Single changes in a nanobody against caspase recruitment domain family member 18

The target was caspase recruitment domain family member 18.

Target sequence: MADKTLRKKRNLFIHSVGEGTINALLDDLLEDGVISQEEMYKVRYENSTVMDKARVLIDFVIGKGPRASQKFIKHLCEEDPELAWKLCLHL

Starting nanobody, numbered sequentially along the chain: QVQLVESGGGLVQAGGSLRLSCAASGSTSNIFLTGWYRQAPGKQRELVATISRKSGTFYADSVKGRFTISRDNAKNTVYLQMNSLKPEDTAVYYCRHLSSDDEGFYSYWGQGTQVTVSS

Folding the sequences together gives this model.
Amino acid sequence: MADKTLRKKRNLFIHSVGEGTINALLDDLLEDGVISQEEMYKVRYENSTVMDKARVLIDFVIGKGPRASQKFIKHLCEEDPELAWKLCLHL
Amino acid sequence: QVQLVESGGGLVQAGGSLRLSCAASGSTSNIFLTGWYRQAPGKQRELVATISRKSGTFYADSVKGRFTISRDNAKNTVYLQMNSLKPEDTAVYYCRHLSSDDEGFYSYWGQGTQVTVSS
């Protein structure tokens, strides 16, 4: 359910998100145990562009299923309400 | 498990101000987003402003610069300061808390408070 929602919004997220929001989401998702330290490292340091970081991050979360995706949506609403509104994720 | 009480509505002349309050009680720890919505007669309910647990805010274009959302965590209360009011702002204003648990997202709504702006 939530992962299906994120799949629909994937491209708009990738093209709209800023690096500051990505870094905040990484910190939040690592704290929640949604992503591992290795996954956080890959997003942050193994991708040179903001769009590539965004792509890898959202694809990790979608691939982890509905509950991980729910936590992602919650954190996005908390960290970047304007982007959440743009993506129609304000629920 | 969460109860919301809106207050502060009323009748005001155009150009005036009102401050709405949304006091929450009950199990409030899982609330991550609070919003004010409004519904004018014959129209759909629309989002006015939101504030997140991390104090990030969003405003609809129609109220940007005139309305300010804020939170007092000690009182579990969210405020909407409405300045430079226009007749078009006339509506029932609703407070909404959004919470999350292992099973999904949940919305709690207040009963609404009437705001009437006369010309």

All structures and effects on binding here were computed rather than measured.

The first mutant put asparagine in place of Lys54 in the binder's CDR2, where the lysine formed salt bridges with target Asp28 and Glu79 and lay against Glu78 and Glu79. Predicted binding went down, so the starting design remained the incumbent, the best design so far. Asn54 still touched Glu78 and hydrogen-bonded to Glu79, but a neutral amide probably could not make up for the lost charge pairing.

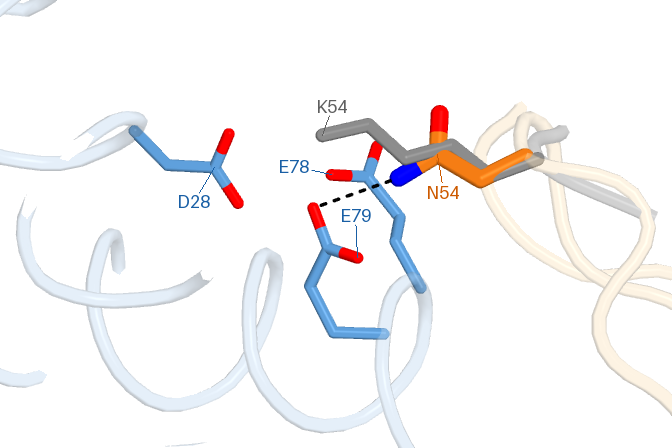
Asparagine (orange) in place of binder Lys54 (gray), with target Asp28, Glu78 and Glu79 in blue. Only one of the repeated predictions is pictured each time, with dashes for its possible hydrogen bonds; the description keeps to bonds found in a majority of the models.

Next came isoleucine in place of Arg96, a CDR3 residue that hydrogen-bonded to the backbone of target Leu91. Modelled binding was reduced. Ile96 made no lasting contact, and its hydrocarbon side chain could not donate such a bond. New contacts from binder Leu33 to target Cys77 and binder Tyr37 to target His90 apparently did not compensate.

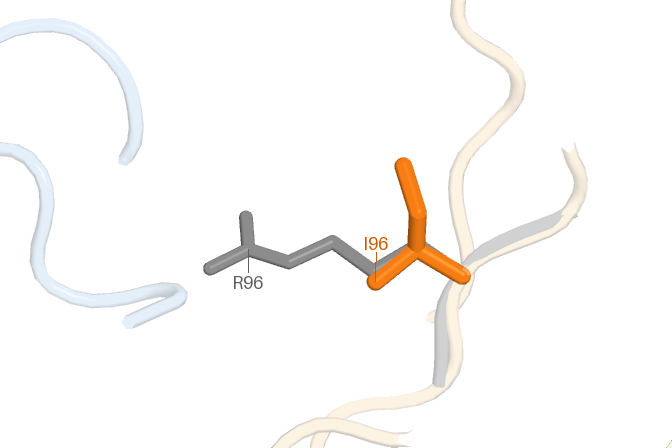
Isoleucine in place of Arg96, with the old binder overlaid on the new pose.

Glycine went in place of Asp102 in CDR3, which met target Arg67 through a salt bridge, packing and a backbone hydrogen bond. This mutant was predicted to engage the target less tightly than the incumbent. Gly102 only grazed Arg67, and binder Asp101 lost its backbone hydrogen bond to target Gln70. Either the missing charge or a floppier loop could have been responsible.

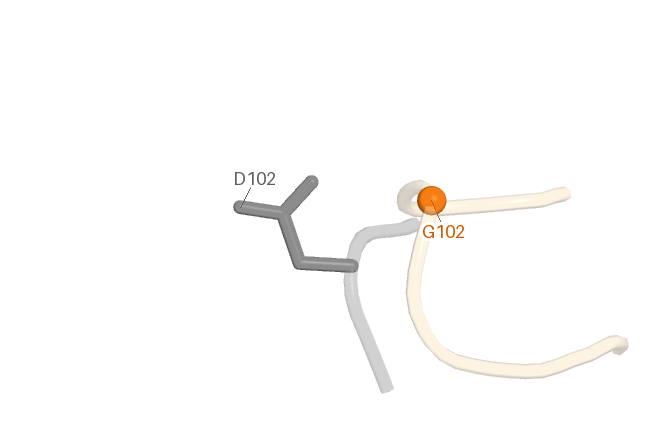
Glycine in place of Asp102, with the old binder overlaid on the new pose.

Valine in place of Thr34 altered a CDR1 position with no consistent target contact. The mutant was expected to keep roughly the incumbent's affinity and was not adopted. Val34 also stayed clear of the target, so trading a hydroxyl for a methyl presumably mattered little.

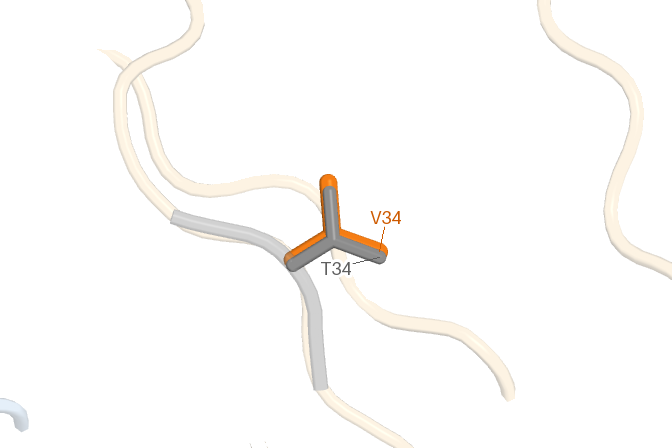
Valine in place of Thr34, with no target residue near enough to draw.

Tyrosine was then tried in place of Lys54, the partner of target Asp28, Glu78 and Glu79. In the prediction, this strongly disfavored complex formation. No reliable pose emerged, so its contacts could not be read, but a bulky, uncharged ring was plausibly a poor match for that acidic patch.

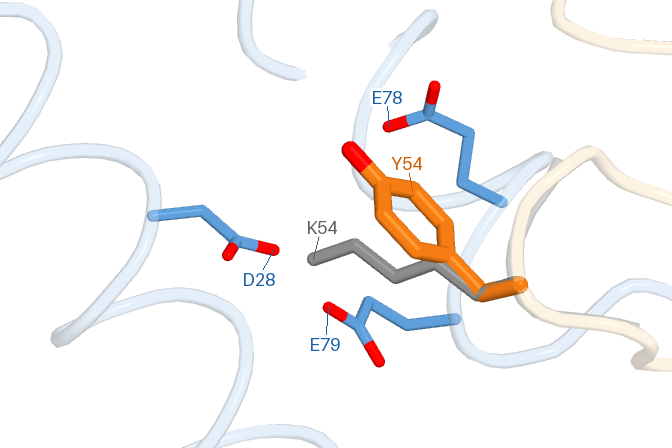
Tyrosine in place of Lys54, overlaid on the earlier design's pose with target Asp28, Glu78 and Glu79.

Another mutant had glycine in place of Ser100, a CDR3 residue that brushed target Gln70 and Lys74. The change appeared detrimental to modelled binding. Gly100 held no steady contact, and the backbone bond from binder Asp101 to target Gln70 disappeared again. As at position 102, glycine may have loosened the loop.

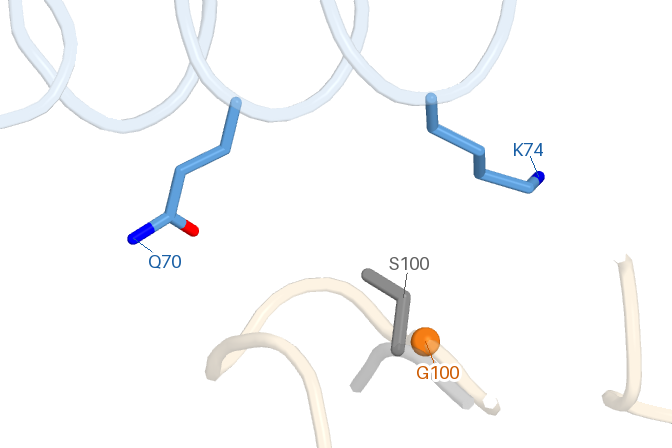
Glycine in place of Ser100, with target Gln70 and Lys74.

Isoleucine went in place of Lys54, the lysine bridging target Asp28 and Glu79. Predicted binding fell sharply. Ile54 retained only packing against target Glu78. Of the replacements here, asparagine had cost least, which suggested that these carboxylates favored a positive charge and accepted a small polar group more readily than a greasy or aromatic one.

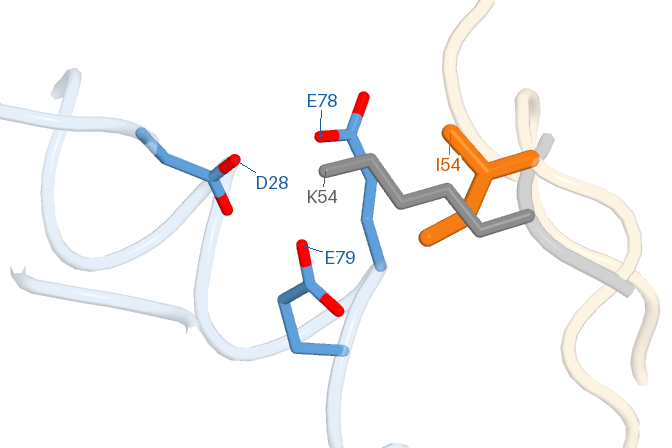
Isoleucine in place of Lys54, with target Asp28, Glu78 and Glu79.

The next change was phenylalanine in place of Asp102, the salt-bridge partner of target Arg67. Computed binding was essentially unchanged, and the incumbent stayed. Phe102 made only glancing contact with target Arg67 and Gln70. The salt bridge therefore looked dispensable, making flexibility the likelier explanation for the glycine result.

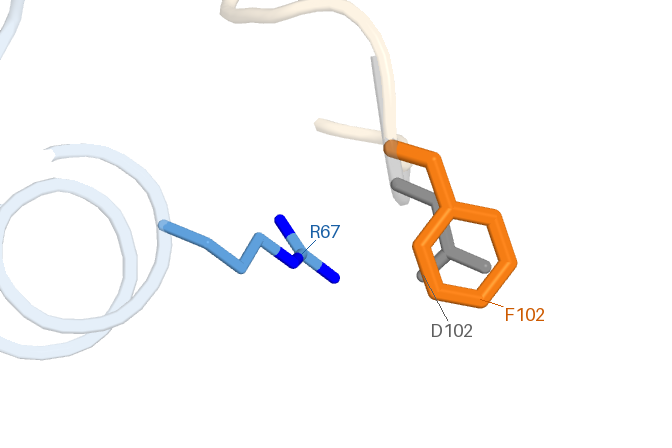
Phenylalanine in place of Asp102, with target Arg67.

Leucine was put in place of Phe105, whose ring in CDR3 rested against target Gln70, Ile73, Lys74 and Leu91. The mutant was modelled as binding less tightly than the incumbent. Leu105 reached only Gln70 and Leu91, and contacts shifted elsewhere: binder Phe32, for example, left target Cys77 and picked up Leu91. Leucine probably covered this surface less well than the broad ring.

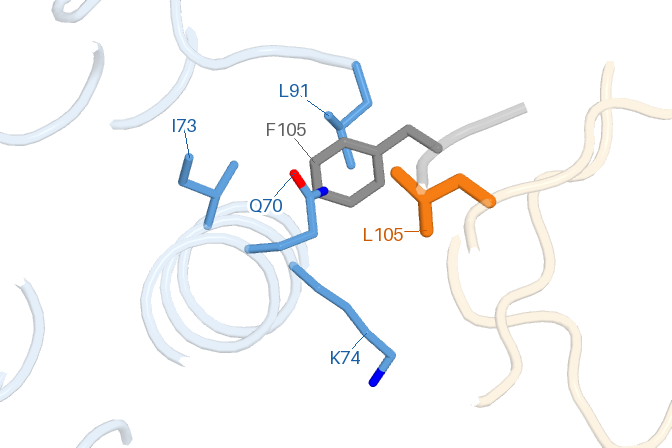
Leucine in place of Phe105, with target Gln70, Ile73, Lys74 and Leu91.

Serine went in place of Arg53 in CDR2, where the arginine formed a salt bridge with target Glu78 and sat near the positive charge of target Lys74. The mutant was predicted to gain affinity and became the incumbent. Ser53 hydrogen-bonded to Glu78, and binder Thr50 came to rest on target His90. The likely benefit was relief of charge repulsion while keeping a polar link to Glu78.

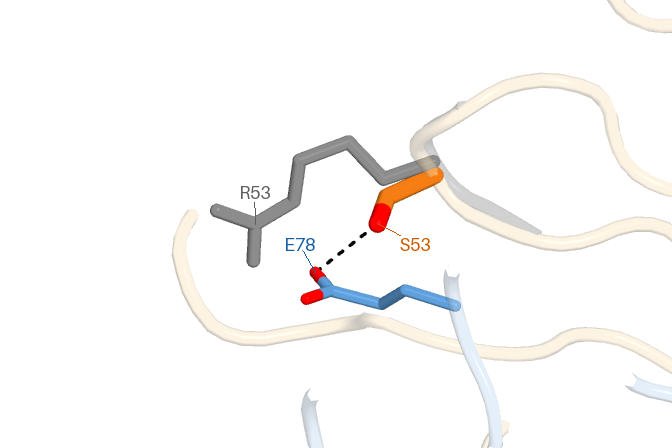
Serine in place of Arg53, with target Glu78.

On that background came isoleucine in place of Phe58, a CDR2 residue lying against target Pro81, Glu82 and Trp85. The change seemed to disfavor the modelled complex strongly. Ile58 touched the same residues, though binder Thr50 lost target His90, so the contacts hardly explained the size of the drop. A flat ring may have fitted proline and tryptophan better than a branched chain did.

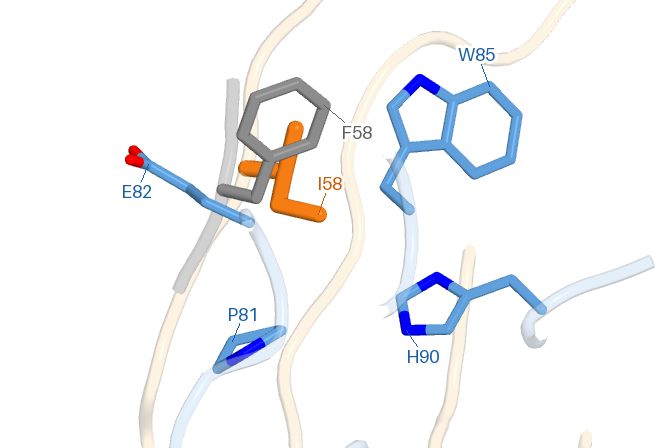
Isoleucine in place of Phe58, with target Pro81, Glu82, Trp85 and His90.

Serine was tried in place of Phe105, which now contacted target Gln70, Ile73 and Leu91. This appeared highly detrimental to predicted binding. Ser105 scarcely reached Gln70, while target His90 exchanged binder Thr50 for Leu98. A small polar side chain presumably left the hydrophobic Ile73 and Leu91 poorly covered.

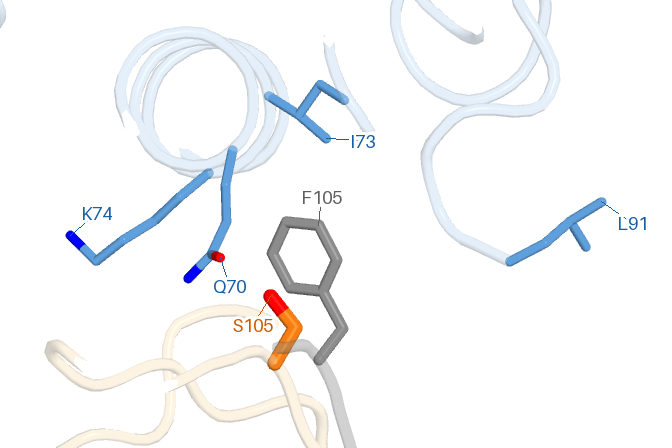
Serine in place of Phe105, with target Gln70, Ile73, Lys74 and Leu91.

Threonine went in place of Ser52 in CDR2, which nestled against target Glu78 and hydrogen-bonded to its backbone. Computed binding went down. Thr52 kept those interactions and added target Pro81, but binder Leu33 and Thr50 both lost target His90. The extra methyl may have nudged the binder out of its best fit.

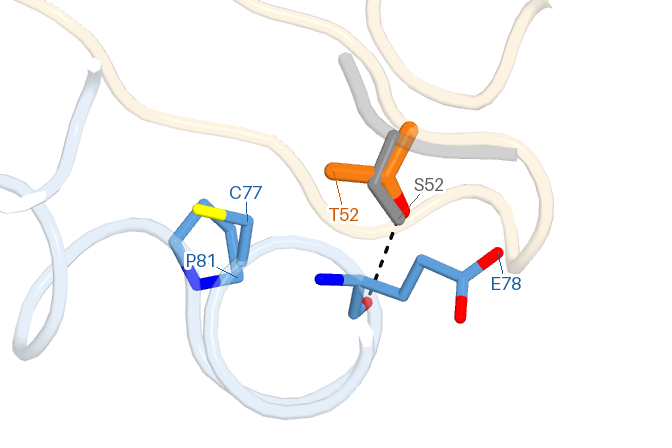
Threonine in place of Ser52, with target Cys77, Glu78 and Pro81.

Further along CDR2, asparagine was put in place of Gly56, which only skimmed target Glu78 and Pro81. Predicted binding improved, and the change was carried forward alongside Ser53. Asn56 hydrogen-bonded to the backbone of target Glu78 and Glu79 and packed against Glu79 and Pro81. These additions apparently outweighed losing the contact between binder Thr50 and target His90.

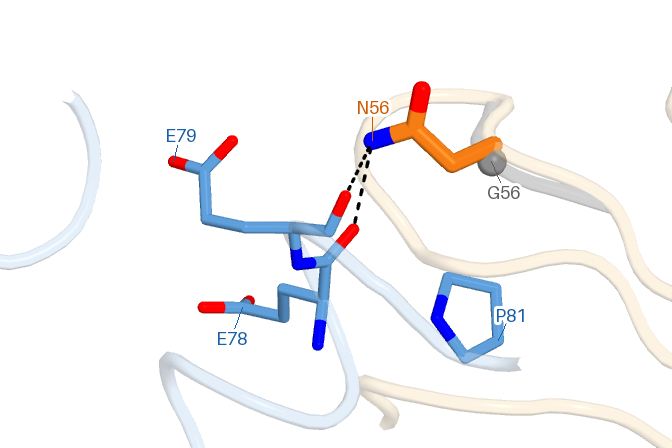
Asparagine in place of Gly56, with target Glu78, Glu79 and Pro81.

Then came alanine in place of Phe105, which in this incumbent lay on target Gln70, Ile73 and Lys74. The mutant was predicted to hold the target less tightly. Ala105 had only faint contact with target Gln70 and Leu91. Together with leucine and serine, it suggested that the position needed the ring's size and reach.

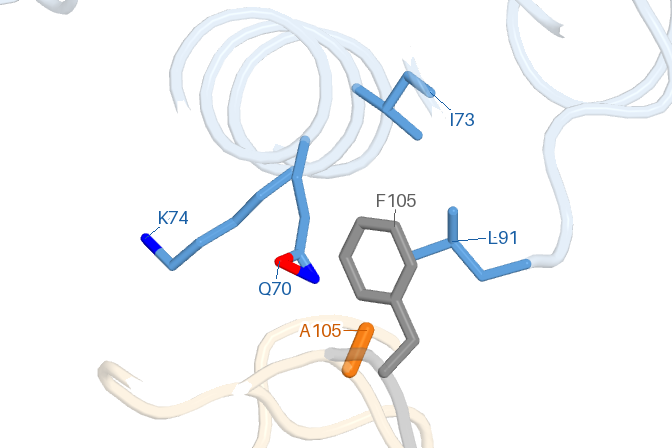
Alanine in place of Phe105, with target Gln70, Ile73, Lys74 and Leu91.

Leucine went in place of Ser100, still in light contact with target Gln70 and Lys74. The mutant was expected to gain affinity and took over as incumbent. Leu100 packed against target Gln70, Lys71 and Lys74, probably using the hydrocarbon stretches of those polar side chains. Binder Thr50 regained target His90, and binder Phe105 regained target Leu91. The backbone bond from binder Asp101 to Gln70 was lost, so it was evidently not essential.

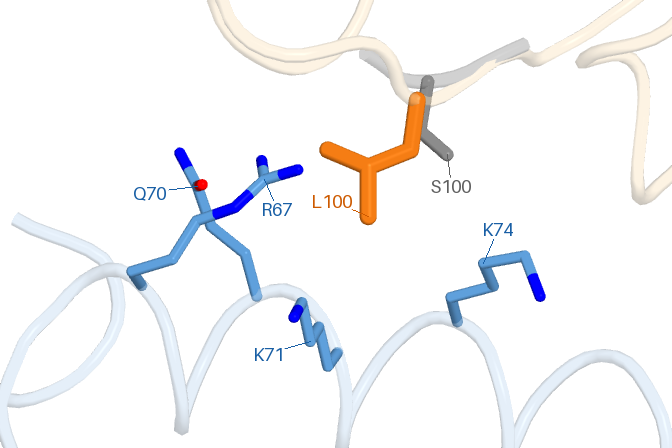
Leucine in place of Ser100, with target Arg67, Gln70, Lys71 and Lys74.

Serine was put in place of Phe32, the CDR1 ring spanning target Lys74, Cys77 and Glu78. Relative to the incumbent, predicted complex formation was heavily disfavored. Ser32 touched only Glu78, forming a hydrogen bond, and binder Thr50, Asn56 and Leu100 each lost some packing. The ring seemed to support neighboring contacts as well as making its own.

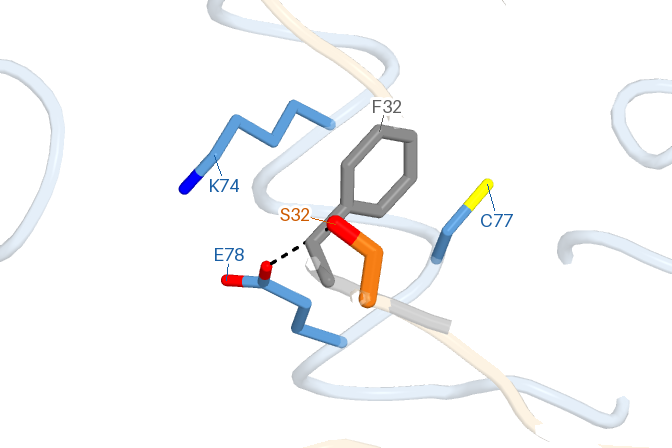
Serine in place of Phe32, with target Lys74, Cys77 and Glu78.

Glutamate went in place of Asp102, which was paired with target Arg67. The change appeared inconsequential for computed binding and was not kept. Glu102 formed the same salt bridge, consistent with a tolerant position that could accommodate a longer acid.

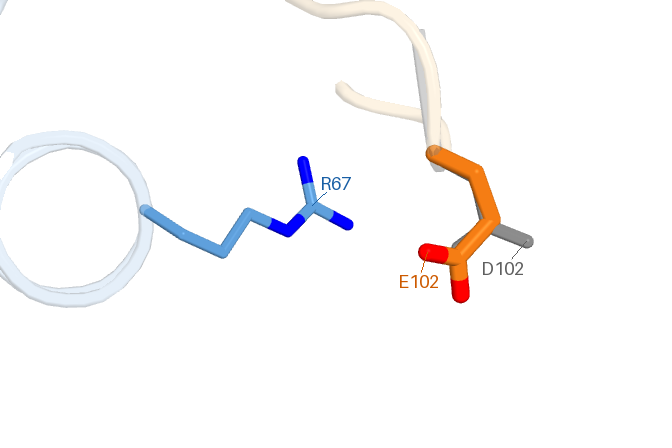
Glutamate in place of Asp102, with target Arg67.

The best design overall carried serine in place of Arg53, asparagine in place of Gly56 and leucine in place of Ser100. It was predicted to bind far better than the start, with a confidently modelled interface.

Final sequence: QVQLVESGGGLVQAGGSLRLSCAASGSTSNIFLTGWYRQAPGKQRELVATISSKSNTFYADSVKGRFTISRDNAKNTVYLQMNSLKPEDTAVYYCRHLSLDDEGFYSYWGQGTQVTVSS

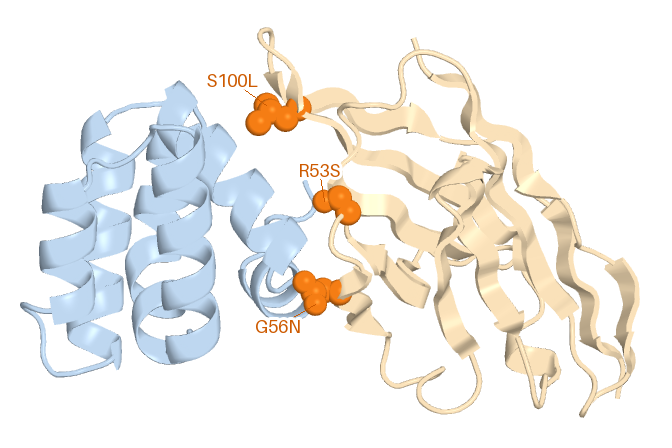
The whole final complex, with the target pale blue, the binder pale orange and the side chains that differ from the start as orange spheres.

For this target, the predictions favored a binder with aromatic rings at positions 32, 58 and 105, covering the helical surface from target Gln70 to Trp85. They also favored a positive charge at binder position 54 for target Asp28 and Glu79, and arginine at 96 to reach the backbone of the target's C-terminal end. Around target Glu78, compact hydrogen-bonding groups did best: binder Ser52, Ser53 and Asn56. A hydrophobic leucine suited position 100, while 102 accepted either acid or phenylalanine. The things to avoid, by these predictions, were shrinking the rings, neutralizing Lys54 or Arg96, branching at 52, glycine at 100 or 102, and a positive charge at 53 beside target Lys74.